# A nanobody against ubiquitin-related modifier 1, side chain by side chain

The starting design is a 115-residue nanobody that rests its framework and two of its loops, CDR2 and CDR3, against ubiquitin-related modifier 1 from a basidiomycete fungus. All structures and binding outcomes here are computed predictions, with no laboratory measurement behind them.

Target sequence: MAEPTPTTTLNIKIEFGGGLELLFSNQRSHKVSIPSLVPKDNTTSAKNPPPKDDLLKPADITYLIHHMRDHLLQEREELFVENGTVRPGILVLVNDTDWELEGEGDYVLKDGDEVVFISTLHGG

Starting nanobody: QLQLVESGGGLVQAGGSMRLSCAASRNVDLDGPGWHRQAPGKQRELVAKIIEGGIYYADSVKGRFTISRDNTKNTVYLQMNSLKVEDTAVYYCAAHLSGTHKPYWGQGTQVTVSS

In silico complex, binder last:
Amino acid sequence: MAEPTPTTTLNIKIEFGGGLELLFSNQRSHKVSIPSLVPKDNTTSAKNPPPKDDLLKPADITYLIHHMRDHLLQEREELFVENGTVRPGILVLVNDTDWELEGEGDYVLKDGDEVVFISTLHGG
Amino acid sequence: QLQLVESGGGLVQAGGSMRLSCAASRNVDLDGPGWHRQAPGKQRELVAKIIEGGIYYADSVKGRFTISRDNTKNTVYLQMNSLKVEDTAVYYCAAHLSGTHKPYWGQGTQVTVSS
Repeated sequence: MAEPTPTTTLNIKIEFGGGLELLFSNQRSHKVSIPSLVPKDNTTSAKNPPPKDDLLKPADITYLIHHMRDHLLQEREELFVENGTVRPGILVLVNDTDWELEGEGDYVLKDGDEVVFISTLHGG
Repeated sequence: QLQLVESGGGLVQAGGSMRLSCAASRNVDLDGPGWHRQAPGKQRELVAKIIEGGIYYADSVKGRFTISRDNTKNTVYLQMNSLKVEDTAVYYCAAHLSGTHKPYWGQGTQVTVSS
């Protein structure tokens, strides 16, 4: 029996800092499971049937941000996302490295990756 | 070509202090200046970064390191106090031009902390 078309599941650890956890059920650590292949870019909106052709890409941090916005974020979307990515003032680390070194939203996620989101805007 | 130029690295005894500087080669607006370090055999890690509304420090350096900048000179500093042998690494500064997402990196400066 042939195996189905592979969409493996990536398990990603998410950590929050600087008060962002308040937007995410006041929980600092989350573990999410996402498919390894996702629709290319934001051109594939949430339609009922999935695309039939090979318009898939490896899951990247942009997909993860949108997944978090859509499934984990509890309130105040504008404090997390702006213009399709994290708002200015949020630091993103992937495996301890500033995501700016790794291609920002284009970084292709690997199973077990840790992504940290830290807001630097807060009172004393 | 824009270049970021580090200075100030070298050899220092544990418990000592050292100040790193990073200057842009021309007068430009820089966003998100920060410092990474890479110890032998380890992956590069973010140490400190100035971001909109605040400053980030890695837990391993909180209370010992201070990042600052002087916008009139396009210069970013890292003051390192109470240095430990485990702070030994090549230190890199990085930033991007305002309005771009492409980072610019310094060549790195070696910091060696001896016991």

Numbering runs sequentially along each chain and follows no antibody scheme.

The target's strands offer a hydrophobic patch of Leu91, Leu93 and Ile118, covered by the binder's Leu46, Ile51 and Tyr56. Beside it runs an acidic stretch, where binder Lys49 forms salt bridges with target Asp98 and Glu100. The binder's His36 and Trp105 lean on target Leu101. Each round mutates the reference, meaning the best nanobody so far, beginning with this one.

## The acidic stretch and the hydrophobic patch

Round 1. What happens on changing histidine 96 to phenylalanine and histidine 101 to leucine?

Result: The variant is much less likely to bind, by the model, and cannot be placed reliably. In the reference, binder His96 hydrogen-bonds to target Glu100 and binder His101 grazes target Glu104. Neither new side chain can offer these acids a hydrogen bond, which may explain the loss.

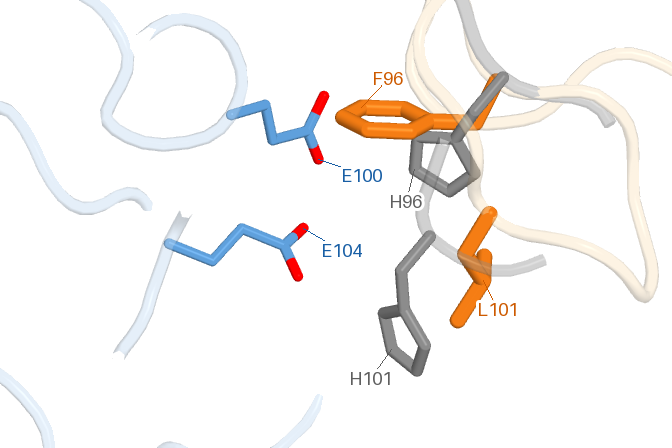
Histidine 96 to phenylalanine and histidine 101 to leucine are overlaid on the reference pose, with old side chains gray, new ones orange and target Glu100 and Glu104 blue. Only one of the repeated predictions is pictured each time, with dashes for its possible hydrogen bonds; a bond that most other predictions lack is treated as absent in the text.

Round 2. What about tyrosine 56 to leucine with proline 103 to serine?

Result: The calculation strongly disfavors the pair and finds no dependable complex. Binder Tyr56 lies against target Leu91 and Ile118, a surface that leucine may cover less well than a broad ring. Binder Pro103 only skims target Glu100, though replacing it could loosen CDR3.

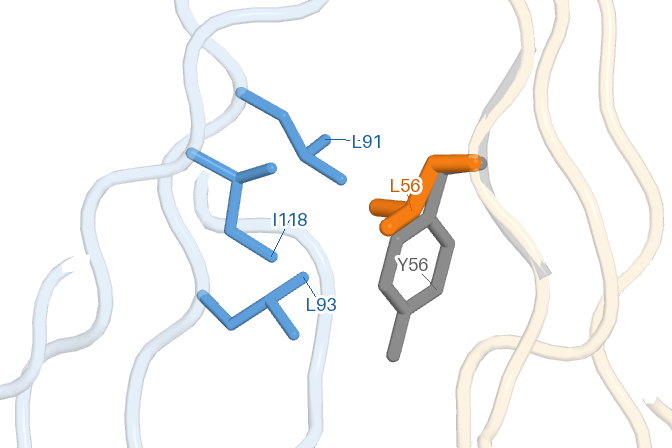
Tyrosine 56 to leucine is overlaid on the reference pose by target Leu91, Leu93 and Ile118.

Round 3. How do lysine 49 to leucine, histidine 96 to asparagine and proline 103 to asparagine fare?

Result: They are predicted to be very damaging, leaving the binder's position uncertain. Leucine cannot reproduce the salt bridges from binder Lys49 to target Asp98 and Glu100. That is a plausible cause, but both asparagines also replace neighbors of Glu100.

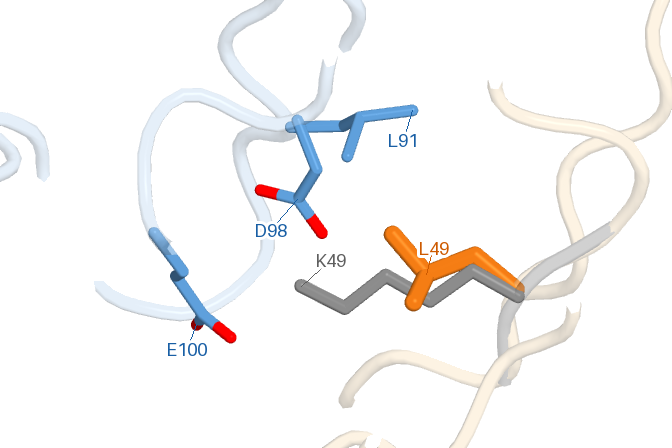
Lysine 49 to leucine is laid onto the reference pose near target Leu91, Asp98 and Glu100.

Round 4. What follows from lysine 49 to arginine, isoleucine 51 to histidine and tyrosine 56 to tryptophan?

Result: This nanobody is predicted to bind far worse, and no clear arrangement emerges. Binder Ile51 normally rests on target Leu91 and Thr120, where histidine may be too polar. Arginine keeps the charge and tryptophan the aromatic character, but their extra bulk may not fit.

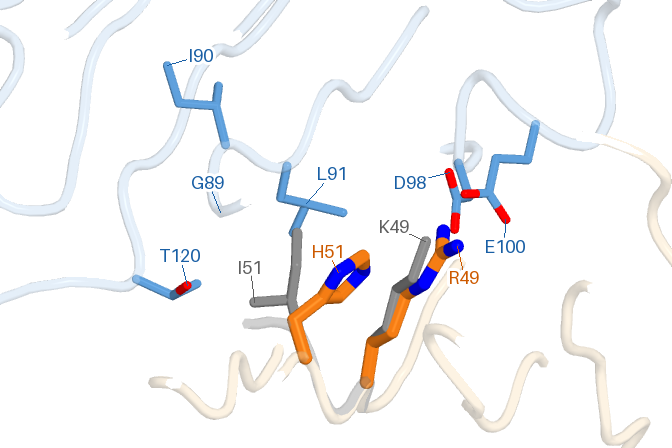
Isoleucine 51 to histidine and lysine 49 to arginine are overlaid on the reference pose near target Leu91, Asp98, Glu100 and Thr120.

Round 5. And isoleucine 51 to leucine, tyrosine 56 to phenylalanine and histidine 96 to glutamate?

Result: The set is heavily disfavored by the calculation, with no trustworthy contacts to inspect. The first two mutations keep hydrophobic groups for the target's strands. The third replaces a hydrogen-bond partner of target Glu100 with another acid, so repulsion is a reasonable suspect.

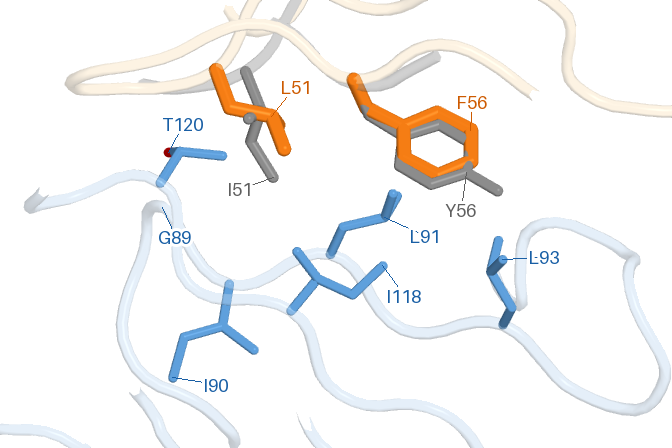
Tyrosine 56 to phenylalanine and isoleucine 51 to leucine appear with target Leu91, Leu93, Ile118 and Thr120.

## The turn of CDR2

Round 6. What comes of glutamate 52 to leucine, glycine 53 to leucine and glycine 54 to serine?

Result: Binding is far less likely, by the model, which settles on no firm placement. The backbone of binder Glu52 hydrogen-bonds to target Thr120, and both glycines brush that residue. Glycine permits backbone angles that other residues resist, so the turn may lose its shape.

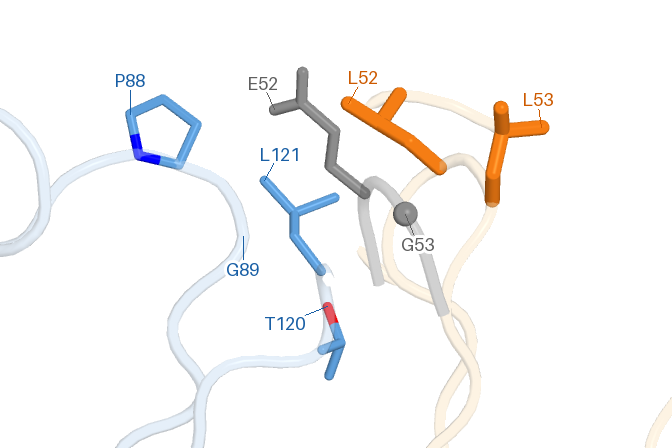
Glutamate 52 to leucine and glycine 53 to leucine are overlaid on the reference pose by target Pro88, Gly89, Thr120 and Leu121.

Round 7. How about glutamate 52 to aspartate with histidine 101 to lysine?

Result: The variant is predicted to bind better and becomes the reference, carrying both mutations forward. Binder Asp52 gives up the hydrogen bond to target Thr120 and just reaches Leu121, while binder Lys101 still only grazes target Glu104.

The framework contacts shift too. Binder His36 leaves target Leu101 to rest on Thr97 and hydrogen-bond to the Asp98 backbone. Binder Gln43 gains a hydrogen bond to target Asp96, and binder Arg44 loses its backbone bond to target Thr97. This reseating may help, as may lysine's charge near an acidic surface, but neither mutation can be credited alone.

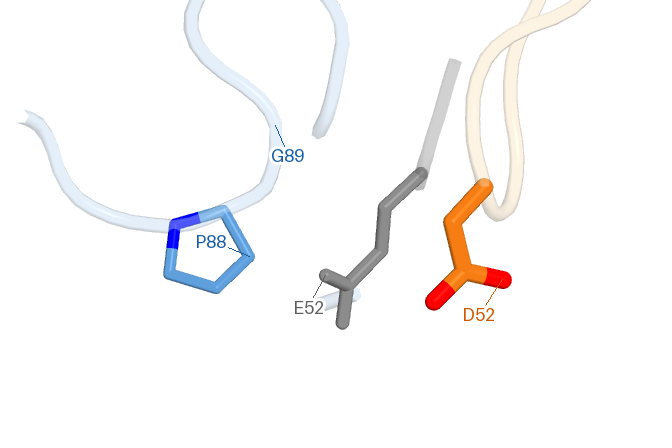
Glutamate 52 to aspartate appears beside target Pro88 and Gly89.

## CDR1 and CDR3 at the rim

Round 8. What do aspartate 31 to arginine, leucine 97 to glutamate and lysine 101 to arginine do?

Result: Together they are predicted to be harmful. Binder Arg101 gains a salt bridge with target Glu104, but binder Arg44 loses one with target Glu102. Binder positions 31 and 97 make no lasting contact before or after. A new salt bridge does not guarantee a better interface.

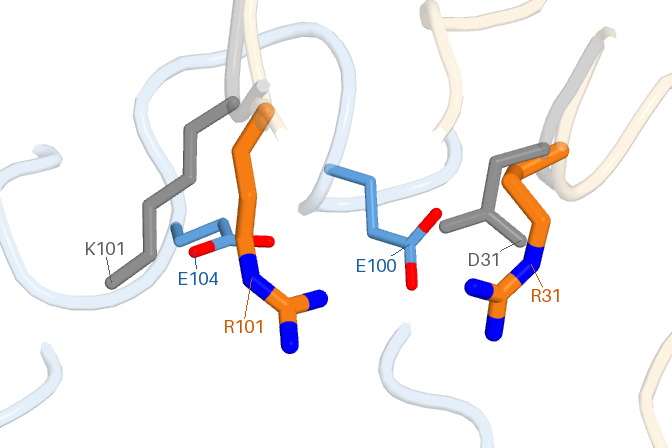
Lysine 101 to arginine and aspartate 31 to arginine are shown with target Glu100 and Glu104.

Round 9. What if the only mutations are aspartate 31 to arginine and lysine 101 to arginine?

Result: The calculation strongly disfavors this variant and cannot seat it with confidence. In the reference, binder Asp31 has no steady partner and Lys101 only a glancing one, so the contacts do not explain the drop.

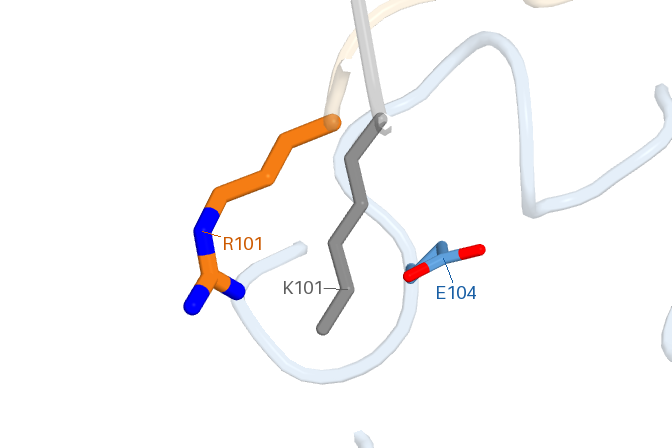
Lysine 101 to arginine is laid onto the reference pose beside target Glu104.

Round 10. How do aspartate 31 to arginine, leucine 97 to glutamate and lysine 102 to arginine fare?

Result: They are predicted to be very harmful. None of these positions holds a steady target contact before or after, so the effect seems indirect. Binder Gln43 loses its hold on target Asn95 and Asp96, although binder Arg44 regains its backbone hydrogen bond to target Thr97.

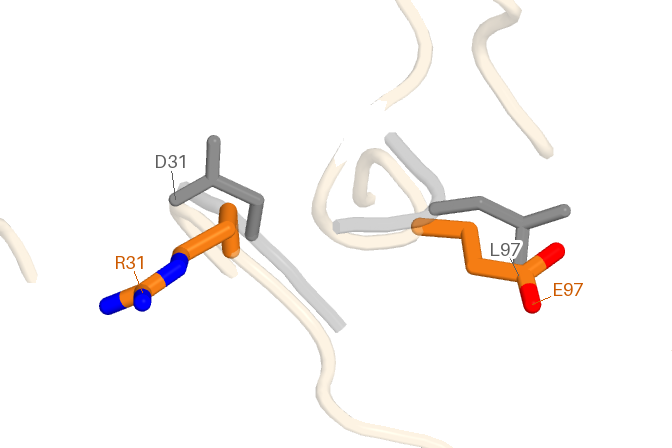
Aspartate 31 to arginine and leucine 97 to glutamate are shown with no target residue near enough to draw.

## CDR2 beside the target's Thr120 and Leu121

Round 11. What about aspartate 52 to serine, lysine 101 to arginine and proline 103 to tyrosine?

Result: The nanobody is predicted to bind much worse, and its placement is unreliable. Binder Asp52 and Lys101 touch the target only lightly, but Pro103 in this reference nestles against target Leu101. A large tyrosine might crowd that spot or reshape the loop.

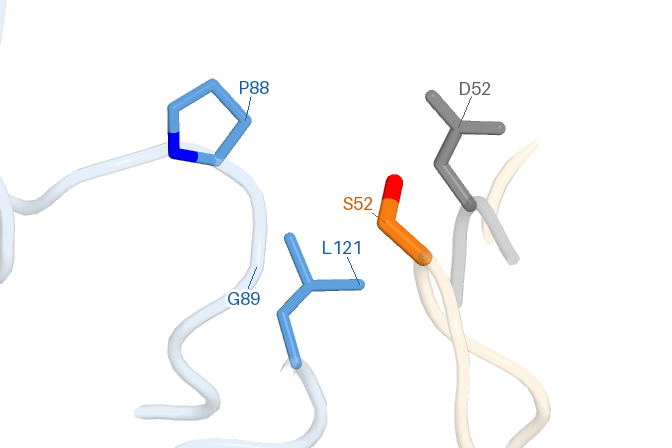
Aspartate 52 to serine appears with target Pro88, Gly89 and Leu121.

Round 12. What is the effect of lysine 49 to tyrosine with glycine 54 to histidine?

Result: The pair is predicted to be severely damaging, and no convincing complex forms in the model. Tyrosine lacks the charge that pairs binder Lys49 with target Asp98 and Glu100. Histidine may also be too bulky where binder Gly54 skirts target Thr120.

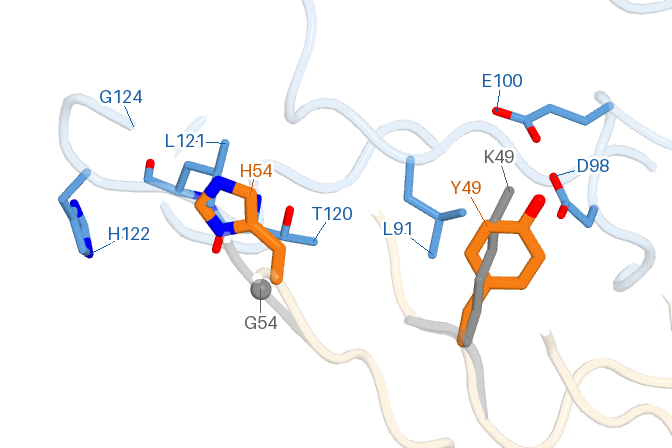
Lysine 49 to tyrosine and glycine 54 to histidine are overlaid on the reference pose near target Asp98, Glu100, Thr120 and Leu121.

Round 13. And aspartate 52 to tyrosine with lysine 101 to histidine?

Result: By the model, this variant is far less likely to bind and has no well-defined position. Histidine 101 restores the starting residue, which was compatible with a modelled complex, so suspicion falls on tyrosine. The faint contact between binder Asp52 and target Leu121 offers little explanation.

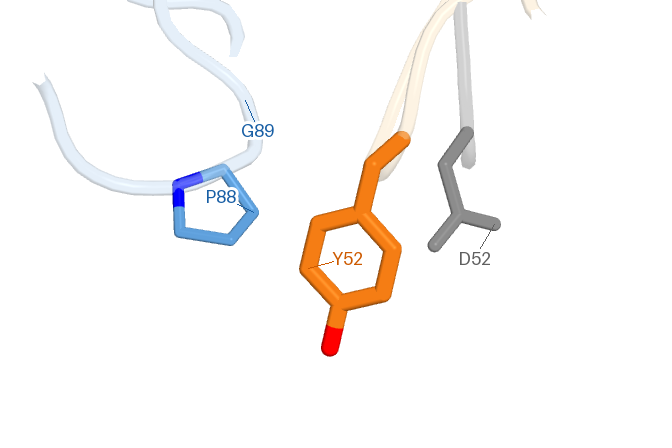
Aspartate 52 to tyrosine appears beside target Pro88 and Gly89.

## The target's acids from Asp98 to Asp106

Round 14. What follows from aspartate 31 to arginine, histidine 96 to valine and lysine 101 to arginine?

Result: The trio is predicted to be highly advantageous, and all three pass into the new reference. Binder Arg31 forms a salt bridge with target Glu100, where aspartate had no stable contact. Binder Val96 still lies against Glu100 but lacks histidine's hydrogen bonds to it. Binder Arg101 turns a glancing touch into salt bridges with target Glu104 and Asp106 and a hydrogen bond to the Gly103 backbone. Binder Trp105 also gains contact with target Thr97.

Only valine distinguishes this variant from that of round 9, so it matters greatly alongside these arginines. Perhaps the smaller side chain frees Glu100 to pair with Arg31. Whether valine would help without the arginines is untested.

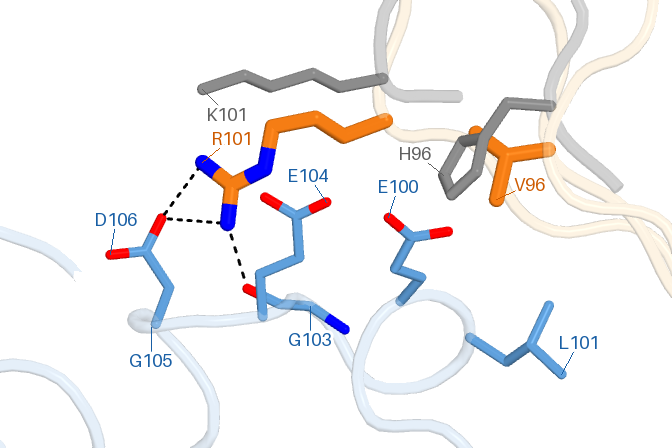
Lysine 101 to arginine and histidine 96 to valine appear with target Glu100, Leu101, Gly103, Glu104 and Asp106.

Round 15. How do lysine 49 to arginine and arginine 101 to tyrosine fare?

Result: The calculation heavily disfavors them and yields no reliable pose. Tyrosine cannot keep the salt bridges to target Glu104 and Asp106. Arginine at binder position 49, also present in round 4, may fit target Asp98 and Glu100 less well than lysine.

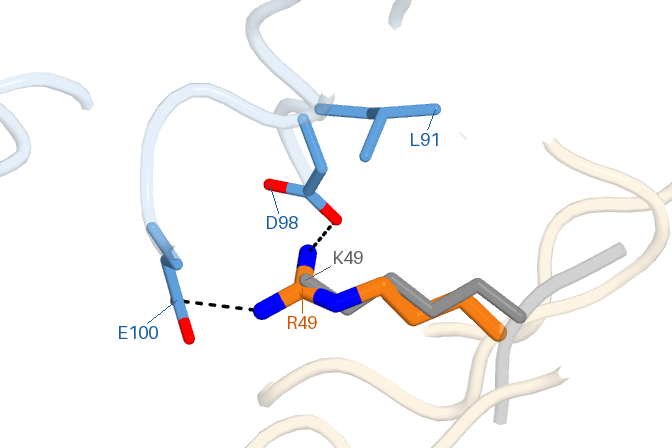
Lysine 49 to arginine is shown with target Leu91, Asp98 and Glu100.

Round 16. What comes of arginine 31 to glutamine, valine 96 to alanine and arginine 101 to threonine?

Result: This design is predicted to bind far worse, with its orientation unresolved. Neutral side chains replace the arginines that pair with target Glu100, Glu104 and Asp106, and alanine offers Glu100 less surface than valine. Any of these losses could contribute.

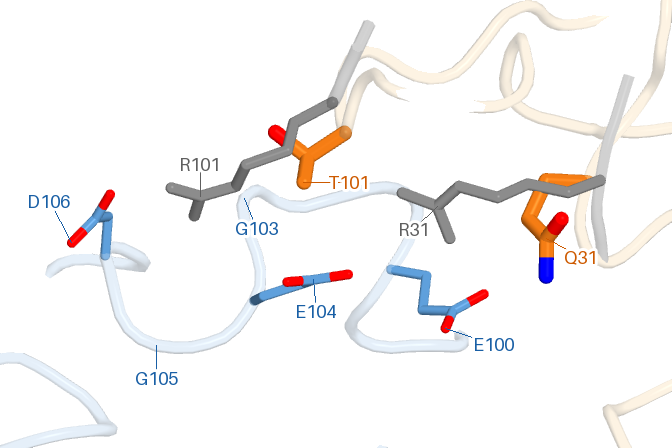
Arginine 101 to threonine and arginine 31 to glutamine are overlaid on the reference pose by target Glu100, Glu104 and Asp106.

Round 17. What about arginine 31 to aspartate, tyrosine 56 to phenylalanine and arginine 101 to tyrosine?

Result: The combination is predicted to be very damaging, and the model cannot place it securely. Aspartate may repel target Glu100, while tyrosine removes the charge facing target Glu104 and Asp106. Phenylalanine keeps a ring for target Leu91 and Ile118, and its own effect cannot be separated out.

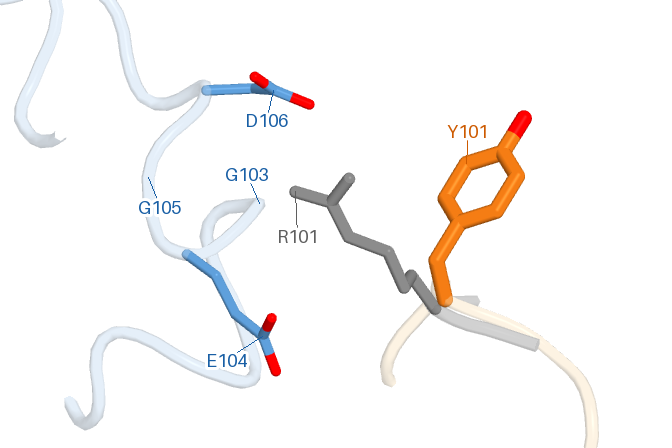
Arginine 101 to tyrosine is laid onto the reference pose beside target Gly103, Glu104, Gly105 and Asp106.

## The whole interface

The best design overall comes from round 14 and is predicted to bind far better than the start, with a confidently modelled interface. It carries aspartate 31 to arginine, glutamate 52 to aspartate, histidine 96 to valine and histidine 101 to arginine.

Final nanobody: QLQLVESGGGLVQAGGSMRLSCAASRNVDLRGPGWHRQAPGKQRELVAKIIDGGIYYADSVKGRFTISRDNTKNTVYLQMNSLKVEDTAVYYCAAVLSGTRKPYWGQGTQVTVSS

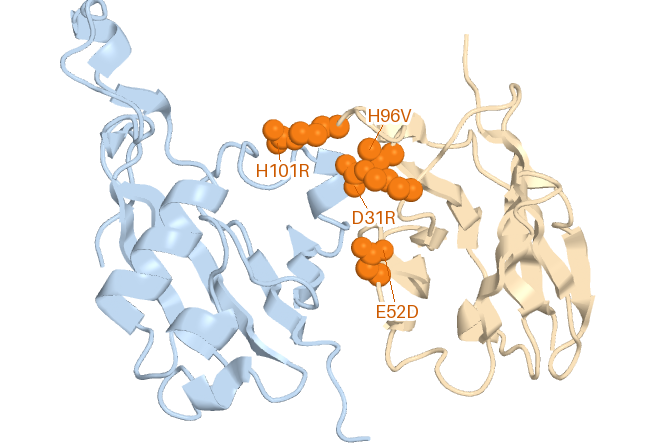
The final complex shows the target in pale blue and the binder in pale orange, with side chains that differ from the start as orange spheres.

The predictions favor well-placed positive charge along the target's acidic stretch: binder Lys49 for Asp98 and Glu100, binder Arg31 for Glu100, and binder Arg101 for Glu104 and Asp106. The two arginines are favored together with a compact valine at binder position 96, and disfavored in the variants that keep histidine there.

The favored design also keeps hydrophobic cover, with binder Leu46 and Tyr56 over target Leu93, Leu91 and Ile118, binder Ile51 on target Thr120, and binder Ala94, Pro103 and Trp105 around target Leu101. The binder's framework adds polar support, as His36, Gln43, Arg44 and the Leu46 backbone hydrogen-bond along the target loop from Asn95 to Asp98.

The predictions argue against replacing binder Lys49, Ile51, Tyr56 or Pro103, adding bulk to the CDR2 turn, putting an acid at position 96, or removing the charges of Arg31 and Arg101. Because those mutations come in groups, each warning is less certain than the overall pattern, which favors positive side chains with room to reach the target's acids, beside closely fitted hydrophobic contacts.